Substitutions in a minibinder against a bacterial DUF4864 protein

The surface this binder covers is a stretch of β-sheet, together with nearby loops and a helical patch, on a bacterial DUF4864 domain-containing protein. The binder is a 72-residue miniprotein. Every structure here, and every gain, loss or lack of effect, is a computed estimate rather than a measurement.

Target sequence: MKKIFYITLLILFSFNLKAEMIKPDPSISPIDVILIQLKALQINNTPFIDAGIEQTWEFAHPNNRVYTGPLDNFIRMIKNPSYSMMIDHLEHNIIPVQEQENSSYYFVELTDINGKKFGFEWTVEKVTENGEFKDCWMTVGVSTPMPLSQAS

Starting binder sequence: MKKRVVVFTGDDEKANEKYKKRLEEKGVEVLLRPNATLEEKIEIAKEYPDYKVMFLNPPYERSVQIIERLVQ

The two are predicted to dock like this:
């Protein structure tokens, strides 16, 4: 009885971690895609190590995944100095620049954990190809950071 | 909309010319804006609302292939 209970608990725990990820859905707006990704990165290690990066990956456009995947490679990419300031960052602001039928362009202001400010160009595209992600908005590109802070 | 892009890129003139021509050969109208500041990018994107904003960055083959897939 105790051994069966322990195995059942482990399965439920693992399944719950996976089931709590937000998935792409046609009802999710392009600005909300960015918001989901940024909010998850703010608490990157909750509920598990790199959960925020995995949530970010859930919304990576198929045309981007060809170059940034698999997930292990994506995790290494986000932890690179070009993007690591997003991990556990303090605040962000999403500024719409251009919103079109299948393409949207945003500027993101981000304050990292040390109070330094960065700008990012963020593009989100609607998937038009048949398949799992059809009609879903997904992030196709994020620029390298533009330092905005003059703090010393 | 027709296949119209504004492409923000850096100062690699040879790459810029090569990949602009490649996109034009596929019937894409390309407005190339090298070395635009953030303020210029925002202003240009608003001035040309019928142009899709694209970025051309190293590695250039990956970057241009993404553009080609998105402009269909």
């Amino acid at each position: 009885m105790k051994k069966i209970f322990y195995i059942t608990l482990l399965i439920l725990f693992s399944f719950n971690l996976k089931a709590e990820m937000i998935k792409p859905d046609p009802s999710i707006s392009p600005i909300d895609v960015i918001l989901i990704q940024l909010k998850a990165l703010q608490i990157n290690n909750t509920p598990f190590i790199d959960a925020g990066i995995e949530q970010t990956w859930e919304f990576a456009h198929p045309n981007n995944r060809v170059y940034t995947g698999p997930l292990d490679n994506f995790i290494r990419m986000i932890k690179n100095p070009s993007y690591s300031m997003m991990i556990d960052h303090l605040e962000h602001n999403i500024i719409p620049v251009q919103e079109q039928e299948n393409s949207s362009y945003y500027f993101v202001e981000l304050t990292d954990i040390n109070g330094k400010k960065f700008g990012f160009e963020w593009t989100v595209e609607k998937v038009t190809e048949n398949g799992e992600f059809k009609d879903c908005w997904m992030t196709v590109g994020v620029s390298t950071p533009m330092p905005l802070s003059q703090a010393s | 909309m027709k296949k119209r892009v504004v492409v923000f890129t850096g100062d690699d003139e040879k790459a810029n010319e090569k990949y602009k021509k490649r996109l034009e050969e596929k019937g894409v109208e390309v407005l190339l804006r090298p070395n635009a500041t953030l303020e210029e990018k925002i202003e240009i994107a608003k001035e040309y609302p019928d142009y899709k904003v694209m970025f051309l960055n190293p590695p250039y083959e990956r970057s241009v292939q993404i553009i080609e897939r998105l402009v269909q």

Each step makes substitutions in the binder and compares the result with the working design, the best one so far.

Step 1. Problem: What does K52E, in the binder's third strand, do to the complex? Solution: It is predicted to be harmful. Lys52 lies against the target's Ser103 and forms a salt bridge with its Glu125, whereas the glutamate variant cannot be placed reliably. Reversing the charge probably turns an attraction into a repulsion. The working design keeps lysine.

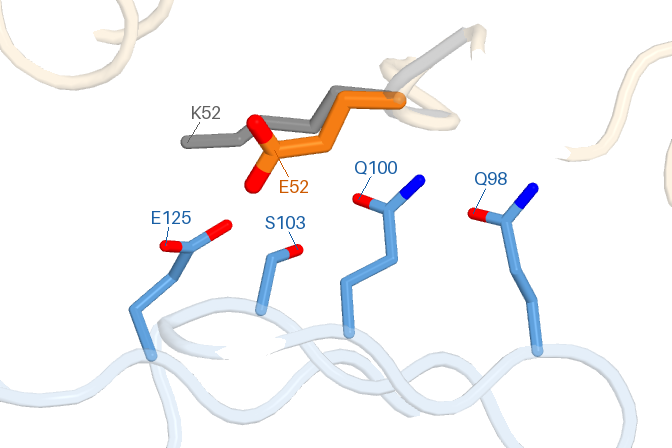
K52E laid onto the earlier design's pose near Gln98, Gln100, Ser103 and Glu125, with the old side chain gray, the new one orange and the target's residues blue. Only one of the repeated predictions is pictured each time, with dashes for its possible hydrogen bonds; a bond that most other predictions lack is treated as absent in the text.

Step 2. Problem: How does the binder fare with F55R in the third strand and R62M in the third helix? Solution: The pair is predicted to be harmless, though no improvement. Phe55 rests on the target's Tyr105 and Glu121; arginine instead hydrogen bonds to the target's Thr123 and touches Ser143. Met62 meets the target's Tyr67 just as Arg62 does. New contacts may offset lost ones, but the separate effects are unknown. Neither substitution is kept.

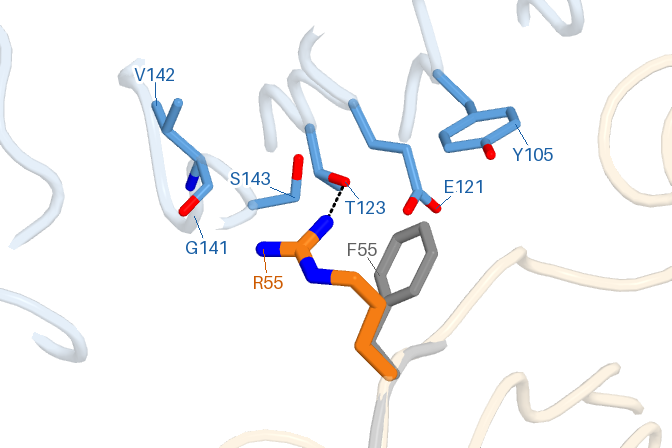
F55R with the target's Tyr105, Glu121, Thr123 and Gly141 to Ser143.

Step 3. Problem: What follows from D50Q, in the loop before the third strand? Solution: Predicted binding is essentially unchanged. Aspartate and glutamine both only graze the target's Gln100, so the charge at this spot seems to matter little. The working design stays as it is.

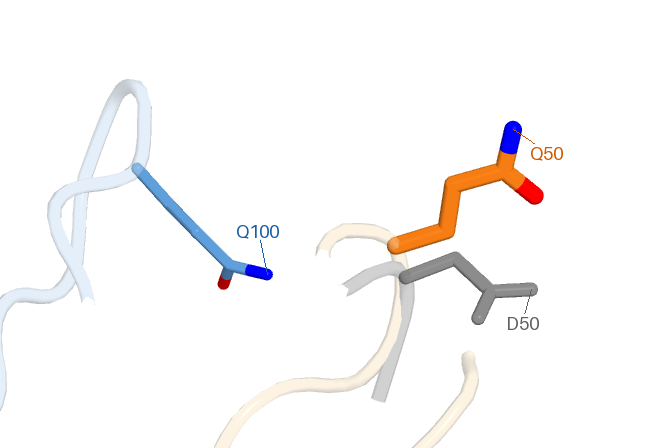
D50Q beside the target's Gln100.

Step 4. Problem: What is the effect of R62V, Q65I and L70K, all in the third helix? Solution: Together they are expected to hurt. In the working design, Arg62 leans on the target's Tyr67, Gln65 hydrogen bonds to it, and Leu70 sits against the target's Glu125 and Val140. The variant has no dependable binding arrangement. Isoleucine cannot supply glutamine's hydrogen bond, and valine has much less reach than arginine, but no single substitution can be blamed. All are dropped.

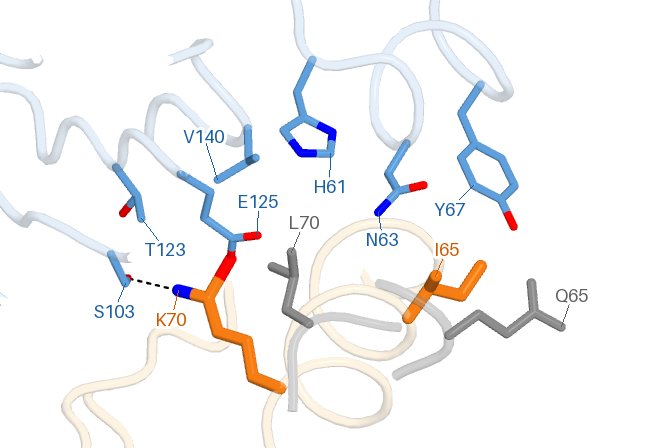
L70K and Q65I amid target residues including Asn63, Tyr67, Glu125 and Val140.

Step 5. Problem: What happens with V64L and L70A, also in the third helix? Solution: Predicted binding is much stronger. Position 64 has no lasting contact with the target as either residue. Ala70 gives up leucine's packing on the target's Glu125 and Val140, and only brushes Asn63 and Glu125. Elsewhere, the binder's Phe8 now reaches the target's Tyr105, and its Phe55 reaches Gly141 and Val142. A smaller residue at 70 may let the binder settle onto the sheet, although Leu64 could contribute through the binder's own fold. Both enter the working design.

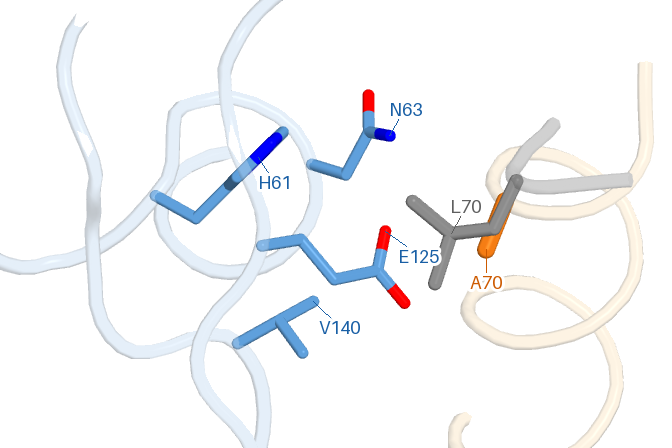
L70A with the target's His61, Asn63, Glu125 and Val140.

Step 6. Problem: How does L38K, in the second helix, affect the complex? Solution: It is predicted to destabilize it severely. Leu38 packs against the target's Phe107, and with lysine there the model finds no convincing placement for the binder. The likely cause is that a charged group is costly to bury at this nonpolar contact. Leucine stays.

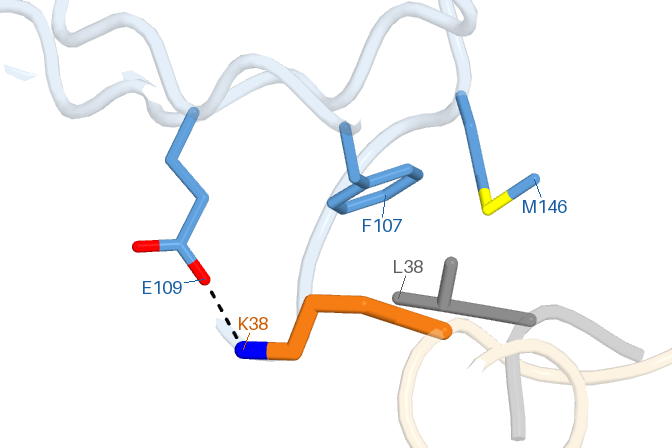
L38K near the target's Phe107, Glu109 and Met146.

Step 7. Problem: What comes of R69K in the third helix? Solution: The swap is predicted to be harmless, with no gain. Arg69 lies along the target's Asn63 and hydrogen bonds to Tyr67. Lysine keeps the first contact and loses the second, which suggests that a long, positive side chain serves here even without that bond. The working design retains arginine.

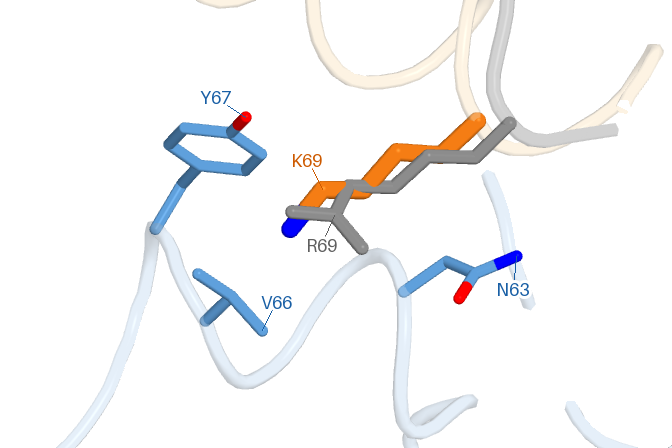
R69K with the target's Asn63, Val66 and Tyr67.

Step 8. Problem: What do I42A, in the second helix, and N57L, in the loop after the third strand, do together? Solution: They are expected to hurt badly. Ile42 covers the target's Val97, while Asn57 touches the target's Ser143 and hydrogen bonds to the backbone of Val142 and Thr144. No trustworthy complex emerges for the variant. Alanine may leave a gap over Val97, and leucine may fit poorly beside polar backbone groups, but this step cannot separate the two. Both are discarded.

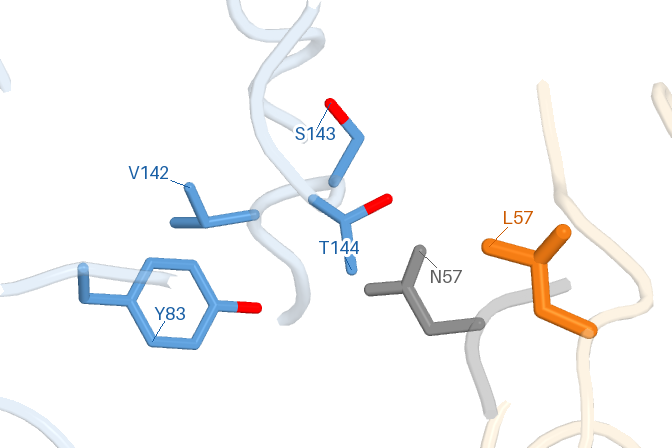
N57L laid onto the earlier design's pose, with the target's Tyr83 and Val142 to Thr144.

Step 9. Problem: What does V53M do in the third strand? Solution: It is predicted to be helpful. Val53 contacts the target's Tyr105, and methionine holds that contact while extending to the target's Gln98. The binder's Ala45 loses touch with Tyr105, but the longer, flexible side chain apparently fills this space to better effect. Met53 joins the working design.

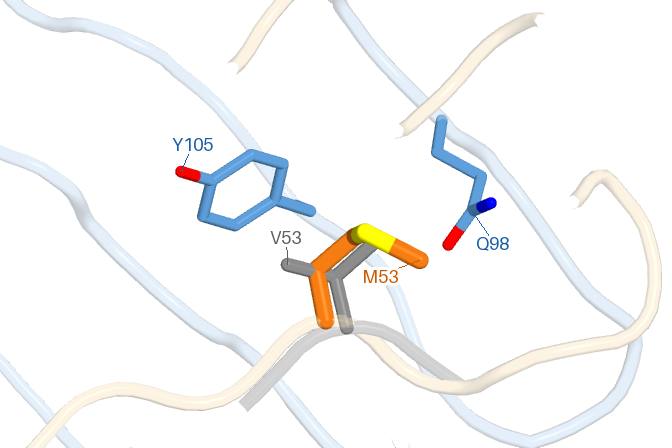
V53M with the target's Gln98 and Tyr105.

Step 10. Problem: How does F8M, in the first strand, change things? Solution: Predicted binding is weaker. Phe8 packs against the target's Tyr105, whereas methionine makes no consistent contact. The binder's Met53 also loses the target's Gln98, and its Phe55 loses Thr123, although Ala45 gains packing on Gln98. The rigid ring probably both meets the tyrosine and supports neighbouring binder side chains. Phenylalanine remains.

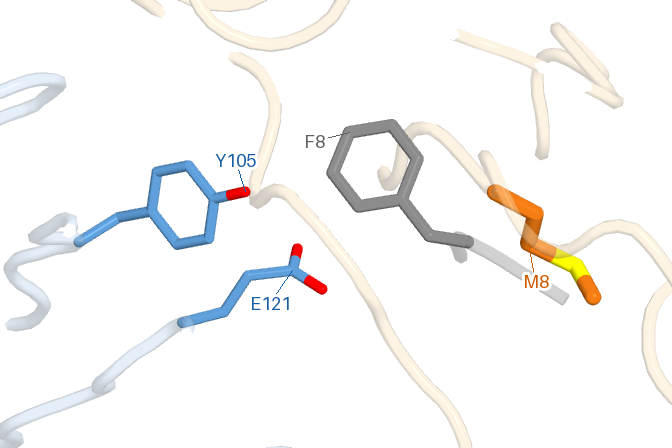
F8M near the target's Tyr105 and Glu121.

Step 11. Problem: What is the result of R69E in the third helix? Solution: It is predicted to destabilize the complex. Arg69 now hydrogen bonds to the target's Asn63 and lies against both Asn63 and Tyr67, while glutamate hardly reaches Asn63. Since lysine is tolerated in step 7, the loss plausibly reflects shorter reach, negative charge or both. The substitution is not adopted.

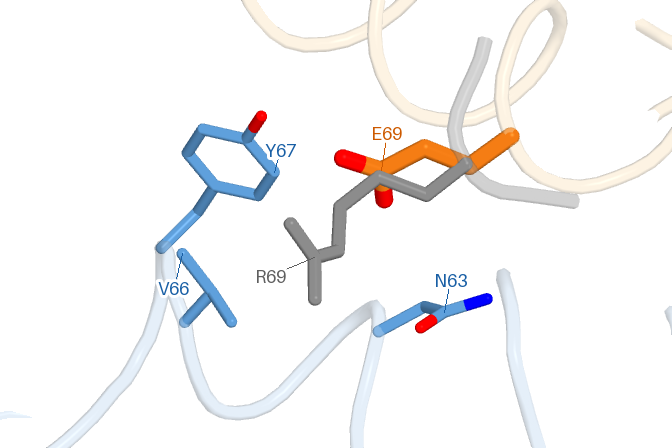
R69E with the target's Asn63, Val66 and Tyr67.

Step 12. Problem: How does the binder respond to L38V in the second helix with I66V in the third? Solution: The predicted effect is neutral. The binder's Val38 still meets the target's Phe107, and its Val66 still meets the target's Tyr67. Both sites appear to accept a somewhat smaller nonpolar side chain. The working design is unchanged.

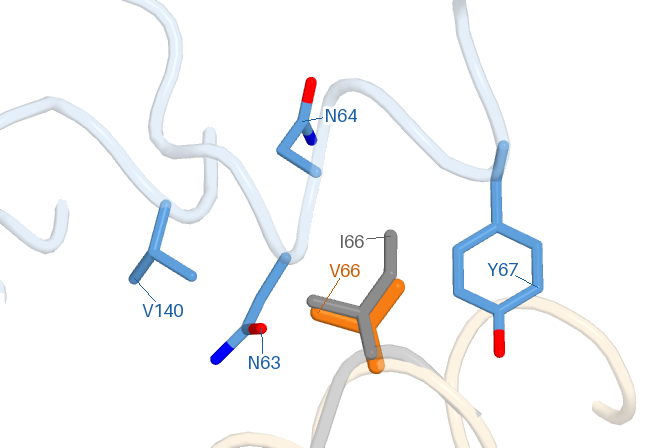
I66V with the target's Asn63, Asn64, Tyr67 and Val140.

Step 13. Problem: What if L38V is paired with E43A, both in the second helix? Solution: This combination is predicted to be harmless, and no better. Val38 again preserves the contact with the target's Phe107, and position 43 has no regular partner on the target before or after. Set beside step 6, this suggests that nonpolar character matters more than exact size at 38. The pair is set aside.

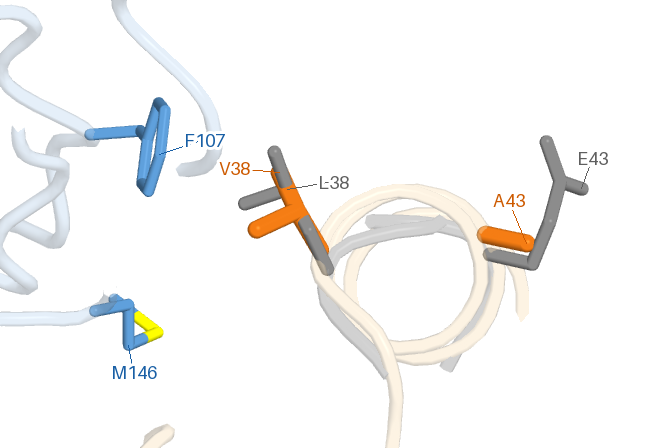
L38V and E43A, shown with the target's Phe107 and Met146.

Step 14. Problem: What does P49I do in the loop before the third strand? Solution: It is expected to hurt. The backbone at 49 hydrogen bonds to the target's Gln100 with either residue, and the binder's Ala45 even regains packing on the target's Tyr105, so the contacts do not explain the loss. Proline may help by restricting the shape of the loop. It stays.

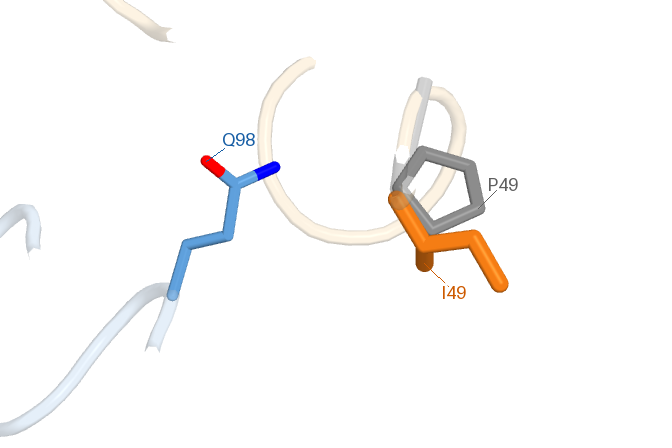
P49I near the target's Gln98.

Step 15. Problem: What is the combined effect of L31I in the second strand, E43A in the second helix and N57G in the loop after the third strand? Solution: They are predicted to stabilize the complex greatly. Positions 31 and 43 make no sustained contact with the target before or after. Gly57 gives up asparagine's packing on the target's Ser143 and its hydrogen bonds to Tyr83 and the backbone of Val142 and Thr144.

The contacts of the second helix also change. The binder's Leu38 gains the target's Ile95, and its Ala45 gains packing on Val97 and Gln98. Meanwhile, Lys41 stops packing on the target's Glu121 but keeps their salt bridge, and the backbones of the binder's Ala45 and Tyr48 lose their hydrogen bonds to Gln98. Glycine's flexibility or altered internal packing may allow a better fit, but no one substitution can take the credit. The result does suggest that lost Asn57 hydrogen bonds alone do not explain step 8. All three are carried forward.

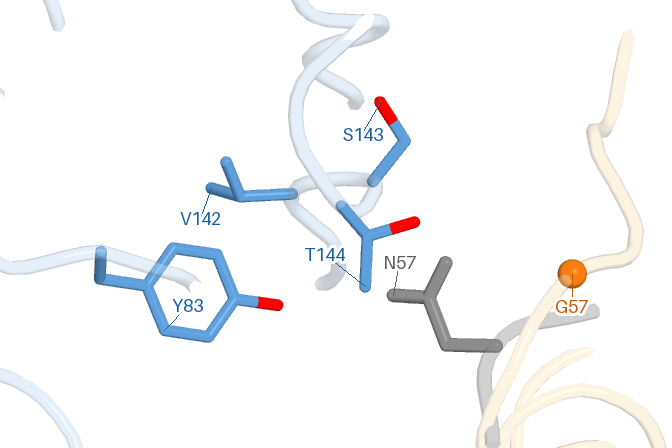
N57G with the target's Tyr83 and Val142 to Thr144.

Step 16. Problem: What does F55R do on its own, in the third strand of the present working design? Solution: Predicted binding is much weaker. Phe55 by now nestles among the target's Tyr105, Glu121, Thr123, Gly141, Val142 and Ser143. With arginine the binder adopts a different pose, in which residue 55 lies against the target's Gln98 and Tyr105 and its backbone hydrogen bonds to Gln98. The same substitution is tolerated alongside R62M in step 2, when the ring is less enclosed, so its cost probably depends on how snugly the binder already fits. Phenylalanine is retained.

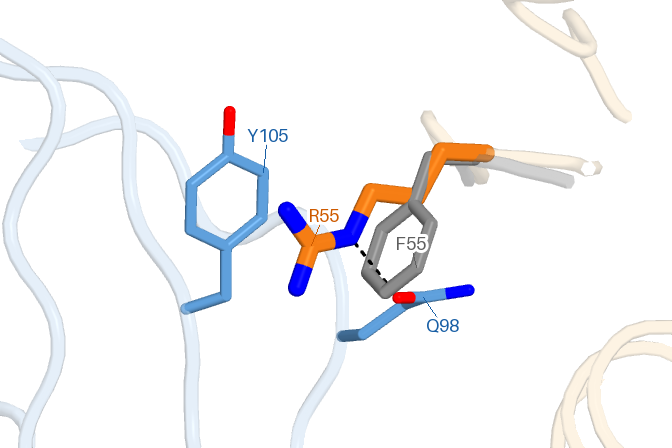
F55R, with the old binder laid onto the new pose beside the target's Gln98 and Tyr105.

The best design overall comes from step 15 and carries L31I, E43A, V53M, N57G, V64L and L70A. Its predicted binding is far stronger than that of the starting binder, and its interface is modelled with confidence.

Final binder sequence: MKKRVVVFTGDDEKANEKYKKRLEEKGVEVILRPNATLEEKIAIAKEYPDYKMMFLGPPYERSLQIIERAVQ

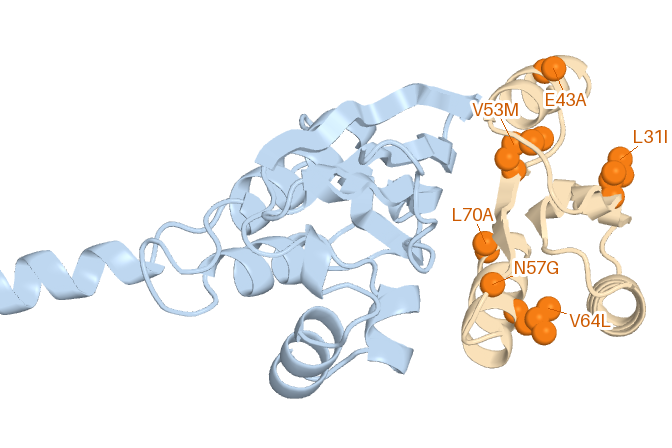
The whole final complex, with the target pale blue, the binder pale orange and the side chains that differ from the start as orange spheres.

On the target's sheet, the predictions favor a nonpolar cluster around Tyr105, made of the binder's Phe8, Met53 and Phe55. They also favor an aliphatic residue at 38, leucine or valine, against the target's Phe107, and the best design keeps Ile42 over its Val97. The binder's Lys52 and Lys41 pair with the target's Glu125 and Glu121, though only Lys52 is tested. In the loop, proline is preferred to isoleucine at 49, where the binder's backbone bonds to the target's Gln100.

At the target's helical patch, the binder's Arg62, Gln65 and Ile66 gather around Tyr67, and position 69 is best kept long and positive beside Asn63. Small residues at 57 and 70 accompany the largest predicted gains, though always with other substitutions. The predictions argue against lysine at 38, glutamate at 52 or 69, methionine at 8, and arginine at 55 once the ring there is closely surrounded. They also disfavor I42A with N57L, and R62V with Q65I and L70K.